# Shaping a minibinder for a rhamnan synthesis F family protein

A lone proline marks this binding site, in a loop beside a helix rich in leucine and isoleucine. The target is a rhamnan synthesis F family protein from Brachyspira hyodysenteriae, possibly a single domain of it.

Target: MKRLAVFAGYDKDNIIDDYVVYYIKELKKISDIIYVSDCNMSDNELKKINDYCIHIINGRHEEYDFGSYKRGYLYAKENNILQNYDYLILCNDSCYGPLFDLENIINKMNDYDFGGISISKDLKIANHNYITSFFIYINKNIFNKDFFNNFIYDIKKEEDKMDIIKKYEFGLSKLMLDNNIELKGLFNDNGEFNRPYFNPLALIEEGYPFLKKHVLEKKVTVPLNIDELTNIIKIIKKIITI

Starting 75-residue binder: MSSDDFSEEDRKFIRKMFPRTIMKMIRALDKDPDIGEDDFEDFIAKVLGEDEKKSLNESQKNILLLIFRIIKKLQ

The two are predicted to dock like this:
Amino acid sequence: MKRLAVFAGYDKDNIIDDYVVYYIKELKKISDIIYVSDCNMSDNELKKINDYCIHIINGRHEEYDFGSYKRGYLYAKENNILQNYDYLILCNDSCYGPLFDLENIINKMNDYDFGGISISKDLKIANHNYITSFFIYINKNIFNKDFFNNFIYDIKKEEDKMDIIKKYEFGLSKLMLDNNIELKGLFNDNGEFNRPYFNPLALIEEGYPFLKKHVLEKKVTVPLNIDELTNIIKIIKKIITI
Amino acid sequence: MSSDDFSEEDRKFIRKMFPRTIMKMIRALDKDPDIGEDDFEDFIAKVLGEDEKKSLNESQKNILLLIFRIIKKLQ
Repeated sequence: MKRLAVFAGYDKDNIIDDYVVYYIKELKKISDIIYVSDCNMSDNELKKINDYCIHIINGRHEEYDFGSYKRGYLYAKENNILQNYDYLILCNDSCYGPLFDLENIINKMNDYDFGGISISKDLKIANHNYITSFFIYINKNIFNKDFFNNFIYDIKKEEDKMDIIKKYEFGLSKLMLDNNIELKGLFNDNGEFNRPYFNPLALIEEGYPFLKKHVLEKKVTVPLNIDELTNIIKIIKKIITI
Repeated sequence: MSSDDFSEEDRKFIRKMFPRTIMKMIRALDKDPDIGEDDFEDFIAKVLGEDEKKSLNESQKNILLLIFRIIKKLQ
């Protein structure tokens, strides 16, 4: 199983943080990596990850994660790299992790045509299931299709962040559904609303390998009791000591 | 509802400590594992600074002590 990952990176201060270096090191164990920034990383910052990547695209493009996915995908396609792989991974630095062995996790996805770590449902805007955009897993039977290439090629700067969610995060899954491709996710919301943001501790106890950064930065989830506080501290300790 | 649940005021304080202060506490205790409960007042002054420490009420100090104990237990 040969895998190519396009890793979308962004930091407002142009830093490749330790958690990103760790994630890239773990990702290298299961895939080749094209790193694509949406910021102006210095050569010293890029040296932190250069040995783990087959190619780096650095610079501000203002198209967010999907714009980085576009650049990595098109580079690989135009340079006859993409055809050598069975799977494409589109992932980014919006999370801490992996908290568990990534090889064990990715091997559960070996029969996917199109999927990812998280499958969710949006009833207000999308009115369909979707694969969350922080980790998308795509078989060669899909990423070699004209409809997929055309979708990626047409990604552009959007003035409204909600348009990014509608057109690209929801839109990519809608494209699959419209082409009769089943969406597969390792973890779902289990009847809850957006578990990675609102119930991350229970999800991690089920084997979910990431913690969304916004959970810690936005303080969306606060422990109710000592047991939840203990679990959060365990997670933070694990992230820090890597 | 459980009596073991944190009060709303305690949850507000915990939210304020997330994640930066908790990360500082973990790093400091990993660097010097001999720090114990007898050192707690000096430890918190080092992590928060004297001015922020002086502004803590008893409930907030108890929350920080709880976090300290959890971190020590996990070492």

All structures and outcomes here are computed rather than measured, and real binding may differ. Each design mutates the running best, initially the starting binder. Residues belong to the binder unless marked as the target's.

## Design 1

Ile26 in helix 2 rests on target Ile236, Lys237 and Ile240, and Ile67 in helix 5 on target Ile233. What would you anticipate from I26S+I67D?

Prediction: A decline in binding. No reliable pose emerges, but polar replacements probably suit this greasy surface poorly.

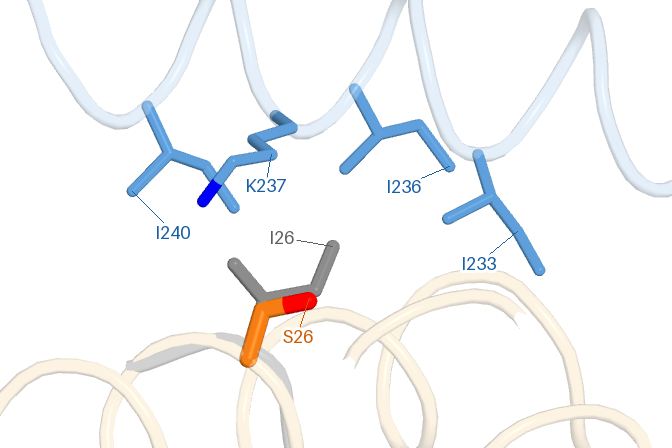
I26S near target Ile233, Ile236, Lys237 and Ile240, with the old side chain gray, the new one orange and target residues blue. These views use one predicted model apiece and draw its polar contacts as dashes; the discussion ignores those that don't recur across predictions.

## Design 2

Phe6 pairs backbones with target Leu224, Arg15 meets target Lys219, Leu66 touches target Leu229, and Leu74 target Lys234. Does F6D+R15D+L66V+L74F weaken binding?

Prediction: Yes, greatly. The pose is uncertain, though losing the Phe6 ring from a hydrophobic patch may contribute.

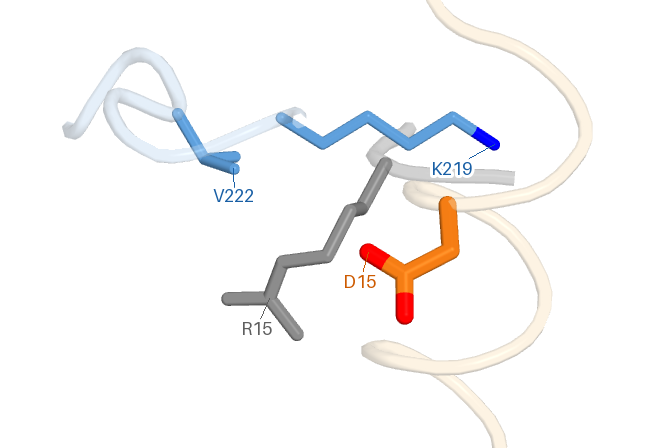
R15D near target Lys219 and Val222.

## Design 3

Arg15 in helix 1 lies against target Lys219 and Val222. After R15G, does the binder attach better?

Prediction: Yes, far better, and the mutation is kept. Gly15 only grazes target Leu216, while Asp5 gains hydrogen bonds to the backbone of target Leu224 and Ile226. Removing a bulky cation beside a lysine may let the binder settle.

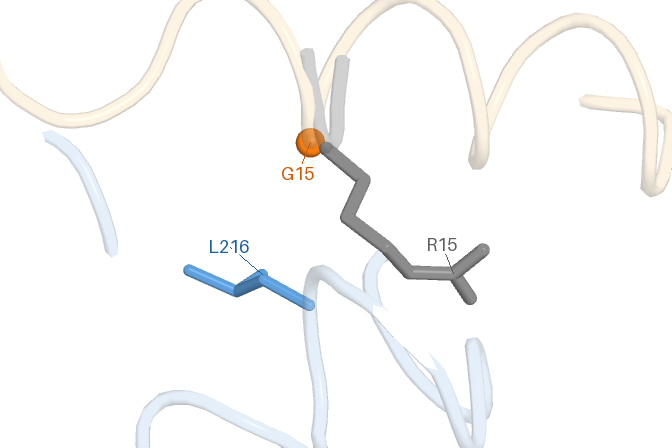
R15G near target Leu216.

## Design 4

In the binder's loops, Asp5 bonds to target Leu224 and Ile226, and Phe18 contacts target Leu216, Ile232 and Ile236. Is D5K+F18G a better binder than the running best?

Prediction: Yes, and both mutations carry forward. Lys5 rests on target Pro223, Gly18 makes no lasting contact, and Arg11 reaches the backbone of target Val215 and Leu216. The smaller, more flexible glycine may allow a better fit, but neither mutation is isolated.

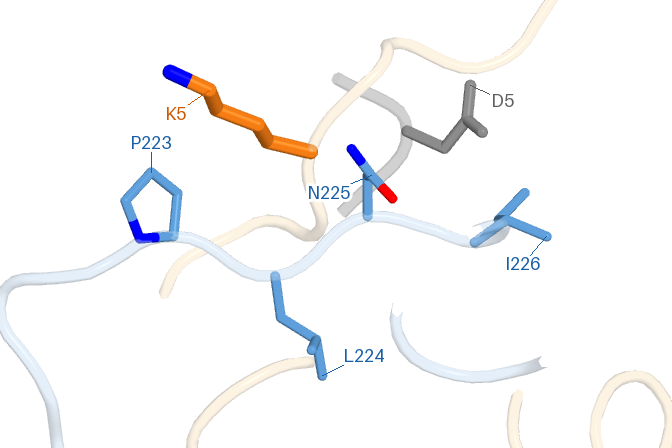
D5K beside target Pro223 through Ile226.

## Design 5

Asp4, in the N-terminal loop, brushes target Leu224 through Ile226. Would D4R make binding worse or better?

Prediction: Neither, so Asp4 stays. Arginine touches just as lightly, suggesting that charge matters little here.

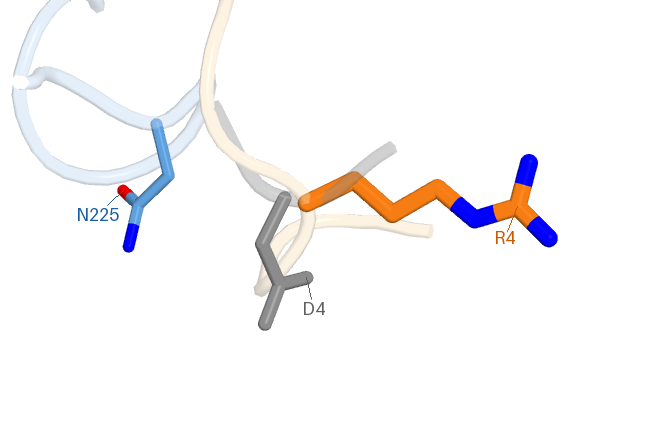
D4R near target Asn225.

## Design 6

Nearby Ser3 has no stable partner on the target. How should S3N rank against the running best?

Prediction: Level, and it is not adopted. Asn3 hydrogen-bonds to target Asp227, but exposed bonds like these may merely replace bonds to water.

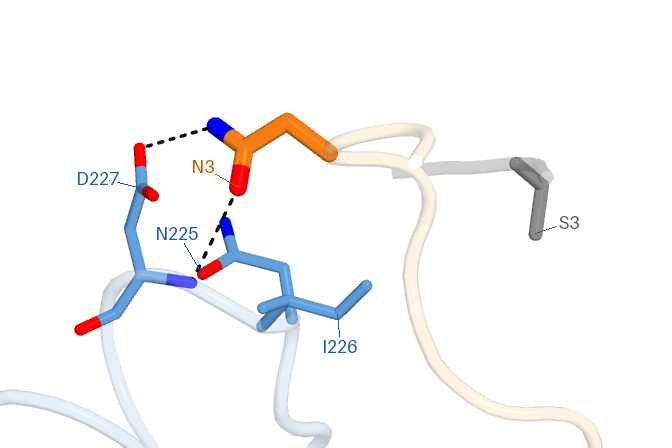
S3N beside target Asn225, Ile226 and Asp227.

## Design 7

Phe6 and Ile14 touch target Leu224, Ile26 meets target Lys237 and Ile240, and Arg27 pairs with target Asp18. What would you expect of F6M+I14V+I26A+R27V?

Prediction: A steep decline, with no dependable pose. Shrinking hydrophobic side chains while deleting a salt bridge probably removes too much at once.

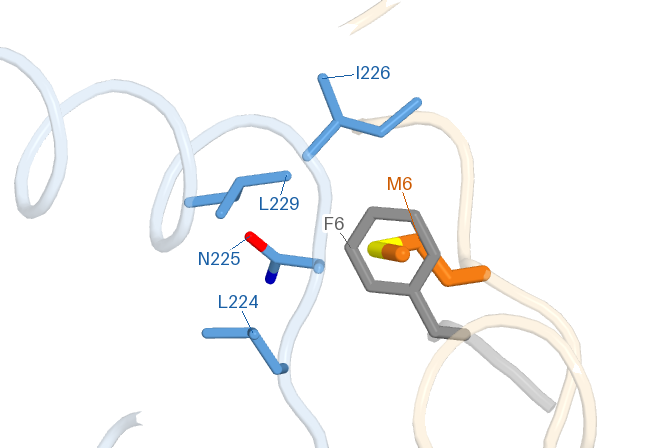
F6M beside target Leu224, Asn225, Ile226 and Leu229.

## Design 8

Lys5 leans on target Pro223, and Ile26 on target Lys237 and Ile240. Does K5V+I26Y make a weaker binder?

Prediction: Yes, much weaker. Val5 only skims the target loop, while Tyr26 adds contact with target Ile233. Valine's short reach or tyrosine's bulk could be responsible.

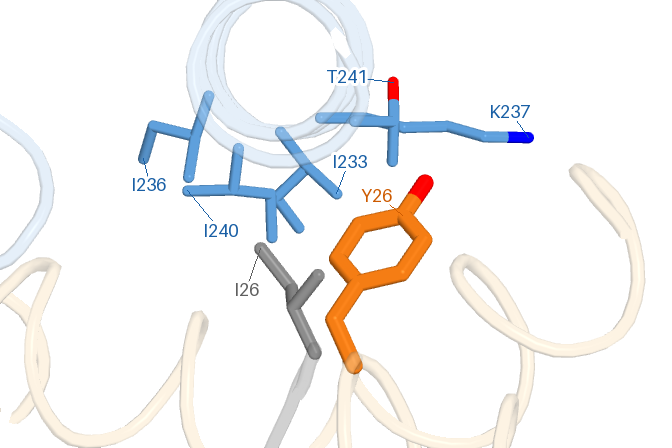
I26Y among target Ile233, Lys237 and Ile240.

## Design 9

Ile22 in helix 2 lightly touches target Leu216 and Ile233. Does the binder attach better after I22Y?

Prediction: No, far less well. Tyr22 contacts target Ile233 and Ile236, but Leu74 loses target Ile233 and Arg20 loses target Ile15. The large ring may wedge neighboring contacts apart.

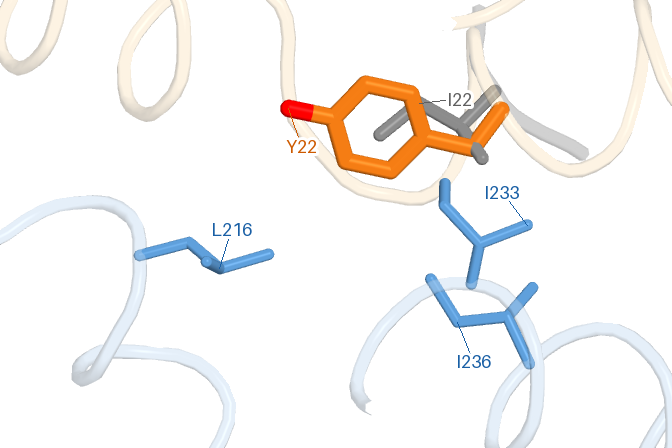
I22Y near target Leu216, Ile233 and Ile236.

## Design 10

In helix 1, Arg11 bonds to the backbone of target Val215, Leu216 and Lys218, and Gly15 grazes target Glu217. Does R11Y+G15E beat the running best?

Prediction: No, it binds far more poorly. Tyr11 bonds instead to target Val222 through Leu224, and Glu15 presses against target Glu217, where like charges plausibly repel.

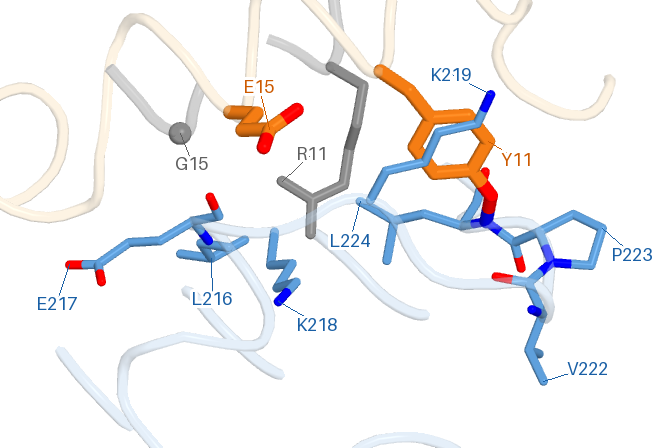
R11Y+G15E near target Leu216, Glu217 and Val222 through Leu224.

## Design 11

Glu8 brushes target Lys219, Lys12 has no steady partner, Gly15 skims target Leu216, and Asp30 touches target Thr241. Would E8Y+K12R+G15R+D30Q help or hurt binding?

Prediction: It hurts badly. The binder shifts, Arg15 meets target Val222, and Arg11 loses bonds to the target backbone. This fits a preference for glycine at position 15 without proving it.

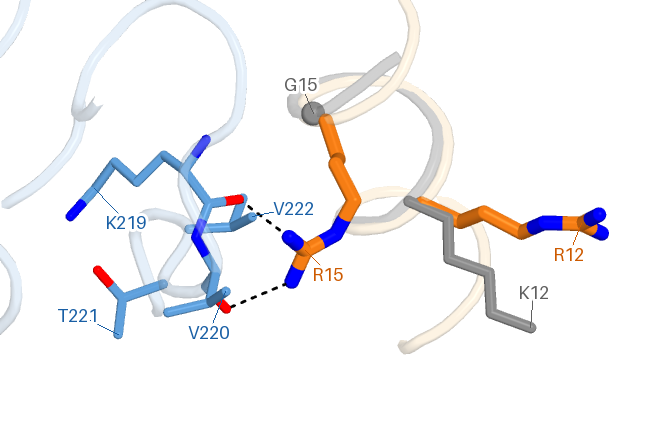
G15R+K12R near target Lys219 through Val222.

## Design 12

Asp4 grazes the target loop, Arg11 holds the backbone around target Leu216, Asp30 meets target Thr241, and Leu74 covers target Ile233 and Lys234. Where does D4T+R11K+D30E+L74M rank?

Prediction: Far below the running best, despite a salt bridge from Glu30 to target Lys237. Lys11 lacks arginine's hydrogen bonds and Arg20 loses target Asp13, which may outweigh that gain.

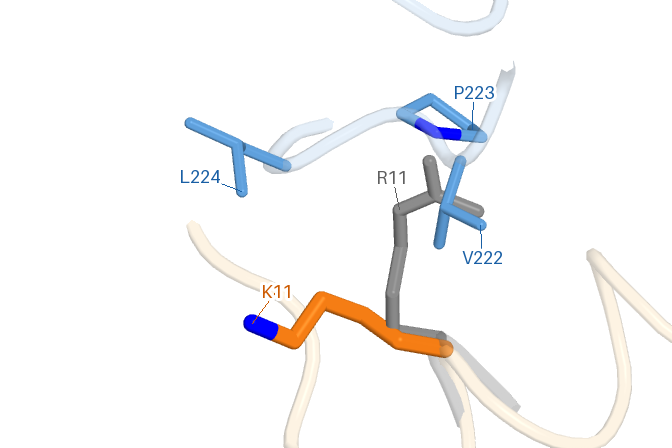
R11K beside target Val222, Pro223 and Leu224.

## Design 13

Arg20 in helix 2 forms salt bridges with target Asp11, Asp13 and Asp17. What outcome would you anticipate for R20Y?

Prediction: A large decline. The pose shifts, and Tyr20 lies against target Asp18, Tyr19 and Tyr22. A neutral ring presumably cannot replace a positive charge in this acidic cluster.

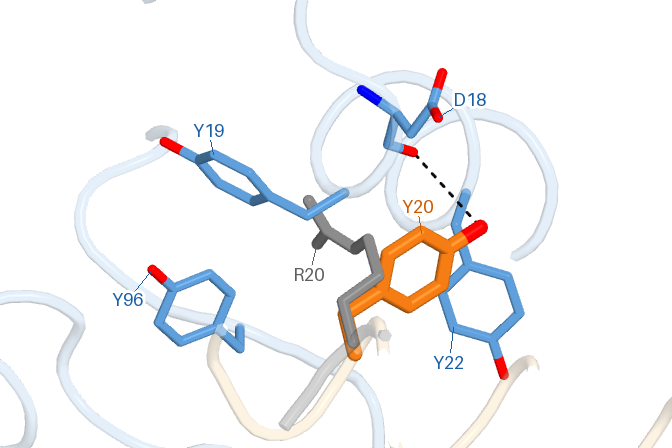
R20Y near target Asp18, Tyr19, Tyr22 and Tyr96.

## Design 14

Asp4 sits loosely by target Ile226, and Leu74 in helix 5 contacts target Ile233 and Lys234. Is binding weaker with D4L+L74I?

Prediction: Yes, by a wide margin. Leu4 settles on target Ile226 and Ile74 adds target Lys237, yet Arg11 loses hydrogen bonds. The local contacts do not explain the drop.

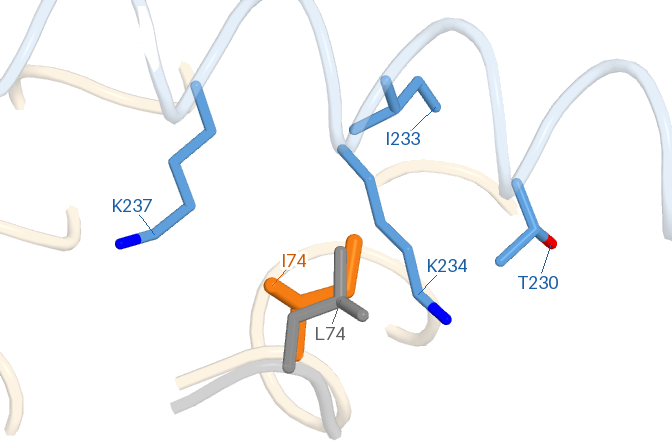
L74I beside target Thr230, Ile233, Lys234 and Lys237.

## Design 15

Phe6 covers target Leu224 through Ile226 and Leu229, Glu8 brushes target Lys219, Arg11 bonds around target Leu216, and Pro19 meets target Tyr96 and Glu217. Does F6Y+E8Q+R11K+P19V attach better?

Prediction: No, much less well. Tyr6 retains only target Leu224, without backbone pairing, and Lys11 only touches target Val220. These losses likely outweigh Val19's new contacts with target Leu216 and Ile236.

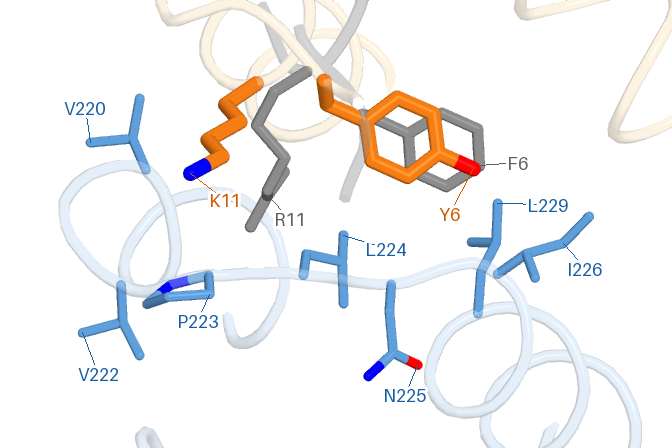
R11K+F6Y near target Val220, Leu224, Ile226 and Leu229.

## Design 16

Glu8 skims target Lys219, Ile26 contacts target Ile240, Arg27 pairs with target Asp18, and Ile70 rests on target Leu229, Thr230 and Ile233. Is E8Q+I26Q+R27Q+I70G the better binder?

Prediction: No, it is on par, and the running best stands. Gln26 meets target Ile233 and Lys237, and Gln27 target Ile240, perhaps offsetting the lost salt bridge and Ile70 side chain.

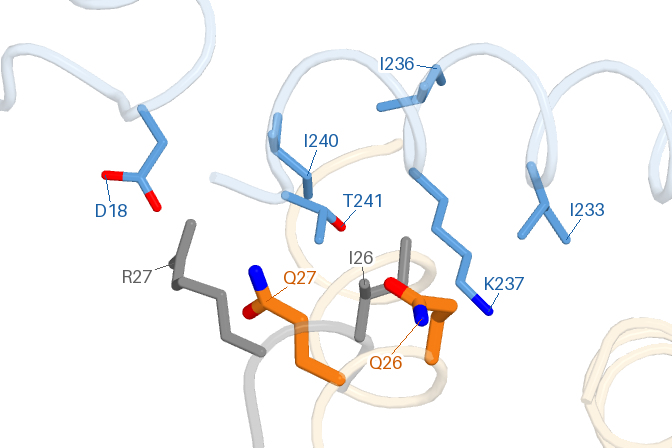
I26Q+R27Q near target Asp18, Ile233, Lys237 and Ile240.

## Design 17

Asp4 grazes the target loop, Arg11 bonds around target Leu216, Pro19 starts helix 2 against target Tyr96 and Glu217, and Arg27 pairs with target Asp18. Would D4R+R11A+P19G+R27K make binding worse or better?

Prediction: Better, and all are kept. Arg4 remains peripheral, Ala11 lets go, and Lys27 preserves the salt bridge. Gly19's backbone bonds to target Glu217, Lys5 bonds to target Pro223, and Ile22 settles on target Leu216. Glycine offers a backbone NH that proline lacks, which may help, although the credit cannot be divided.

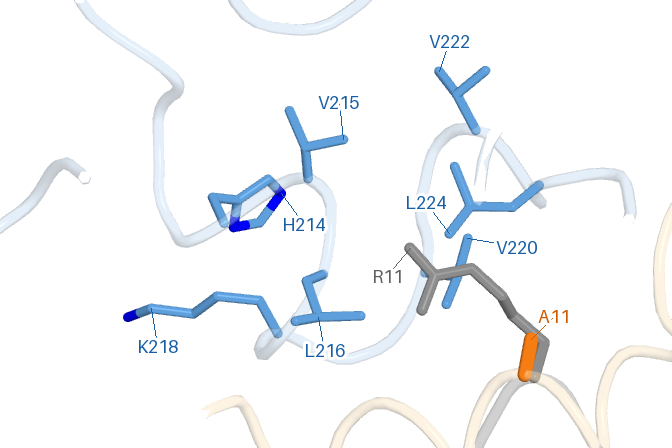
R11A near target Val215, Leu216, Lys218 and Leu224.

## Design 18

Lys5 engages target Pro223 and Glu228, Gly18 grazes target Glu217, Gly19 bonds to it, and Lys27 pairs with target Asp18. How does K5N+G18F+G19P+K27R rank?

Prediction: Far below the running best. Arg27 keeps the salt bridge, and Phe18 regains target Leu216, Ile232 and Ile236. The polar bonds from positions 5 and 19 vanish, probably costing more than the ring returns.

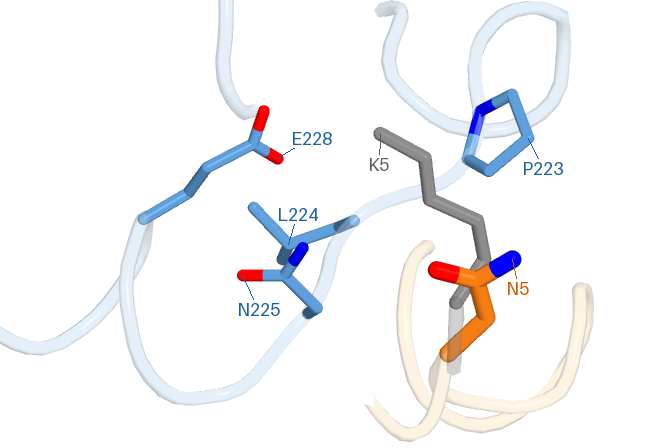
K5N beside target Pro223, Leu224, Asn225 and Glu228.

## What does this target want?

The overall best is design 17, which carries D4R+D5K+R11A+R15G+F18G+P19G+R27K and is predicted to bind far better than the start.

Final binder: MSSRKFSEEDAKFIGKMGGRTIMKMIKALDKDPDIGEDDFEDFIAKVLGEDEKKSLNESQKNILLLIFRIIKKLQ

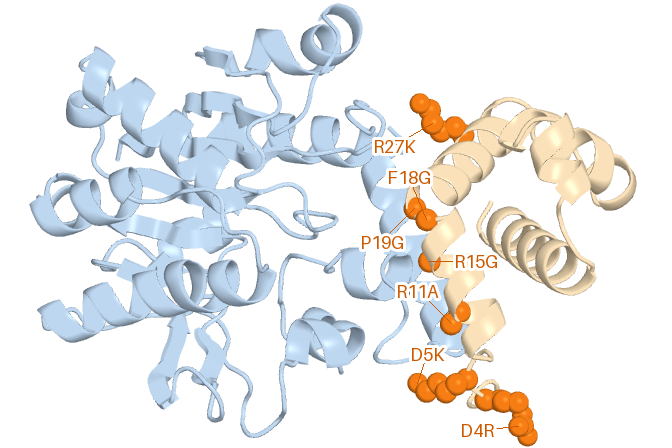
The final complex, with the target pale blue, the binder pale orange and side chains that differ from the start as orange spheres.

The predictions favor a hydrophobic center flanked by positive charges. Phe6 pairs backbones with target Leu224 and covers target Ile226 and Leu229, while Ile14, Ile22, Met23, Ile26, Ile67, Ile70 and Leu74 line the target helix from Leu229 to Ile240. Among the charges, Arg20 at target Asp11, Asp13 and Asp17 has the clearest support. Lys5 reaches target Glu228, and Lys27 target Asp18.

They also favor glycine near target Leu216 and Glu217, clearly at position 15 and tentatively at 18 and 19. Positions 3 and 4 tolerate the polar swaps tried alone, and Arg11, Ile26, Arg27 and Ile70 are replaceable in some combinations. The modelled results argue against tyrosine at 20 or 22 and, less directly, against replacing Phe6 or Leu74, or putting a long, charged side chain at 15.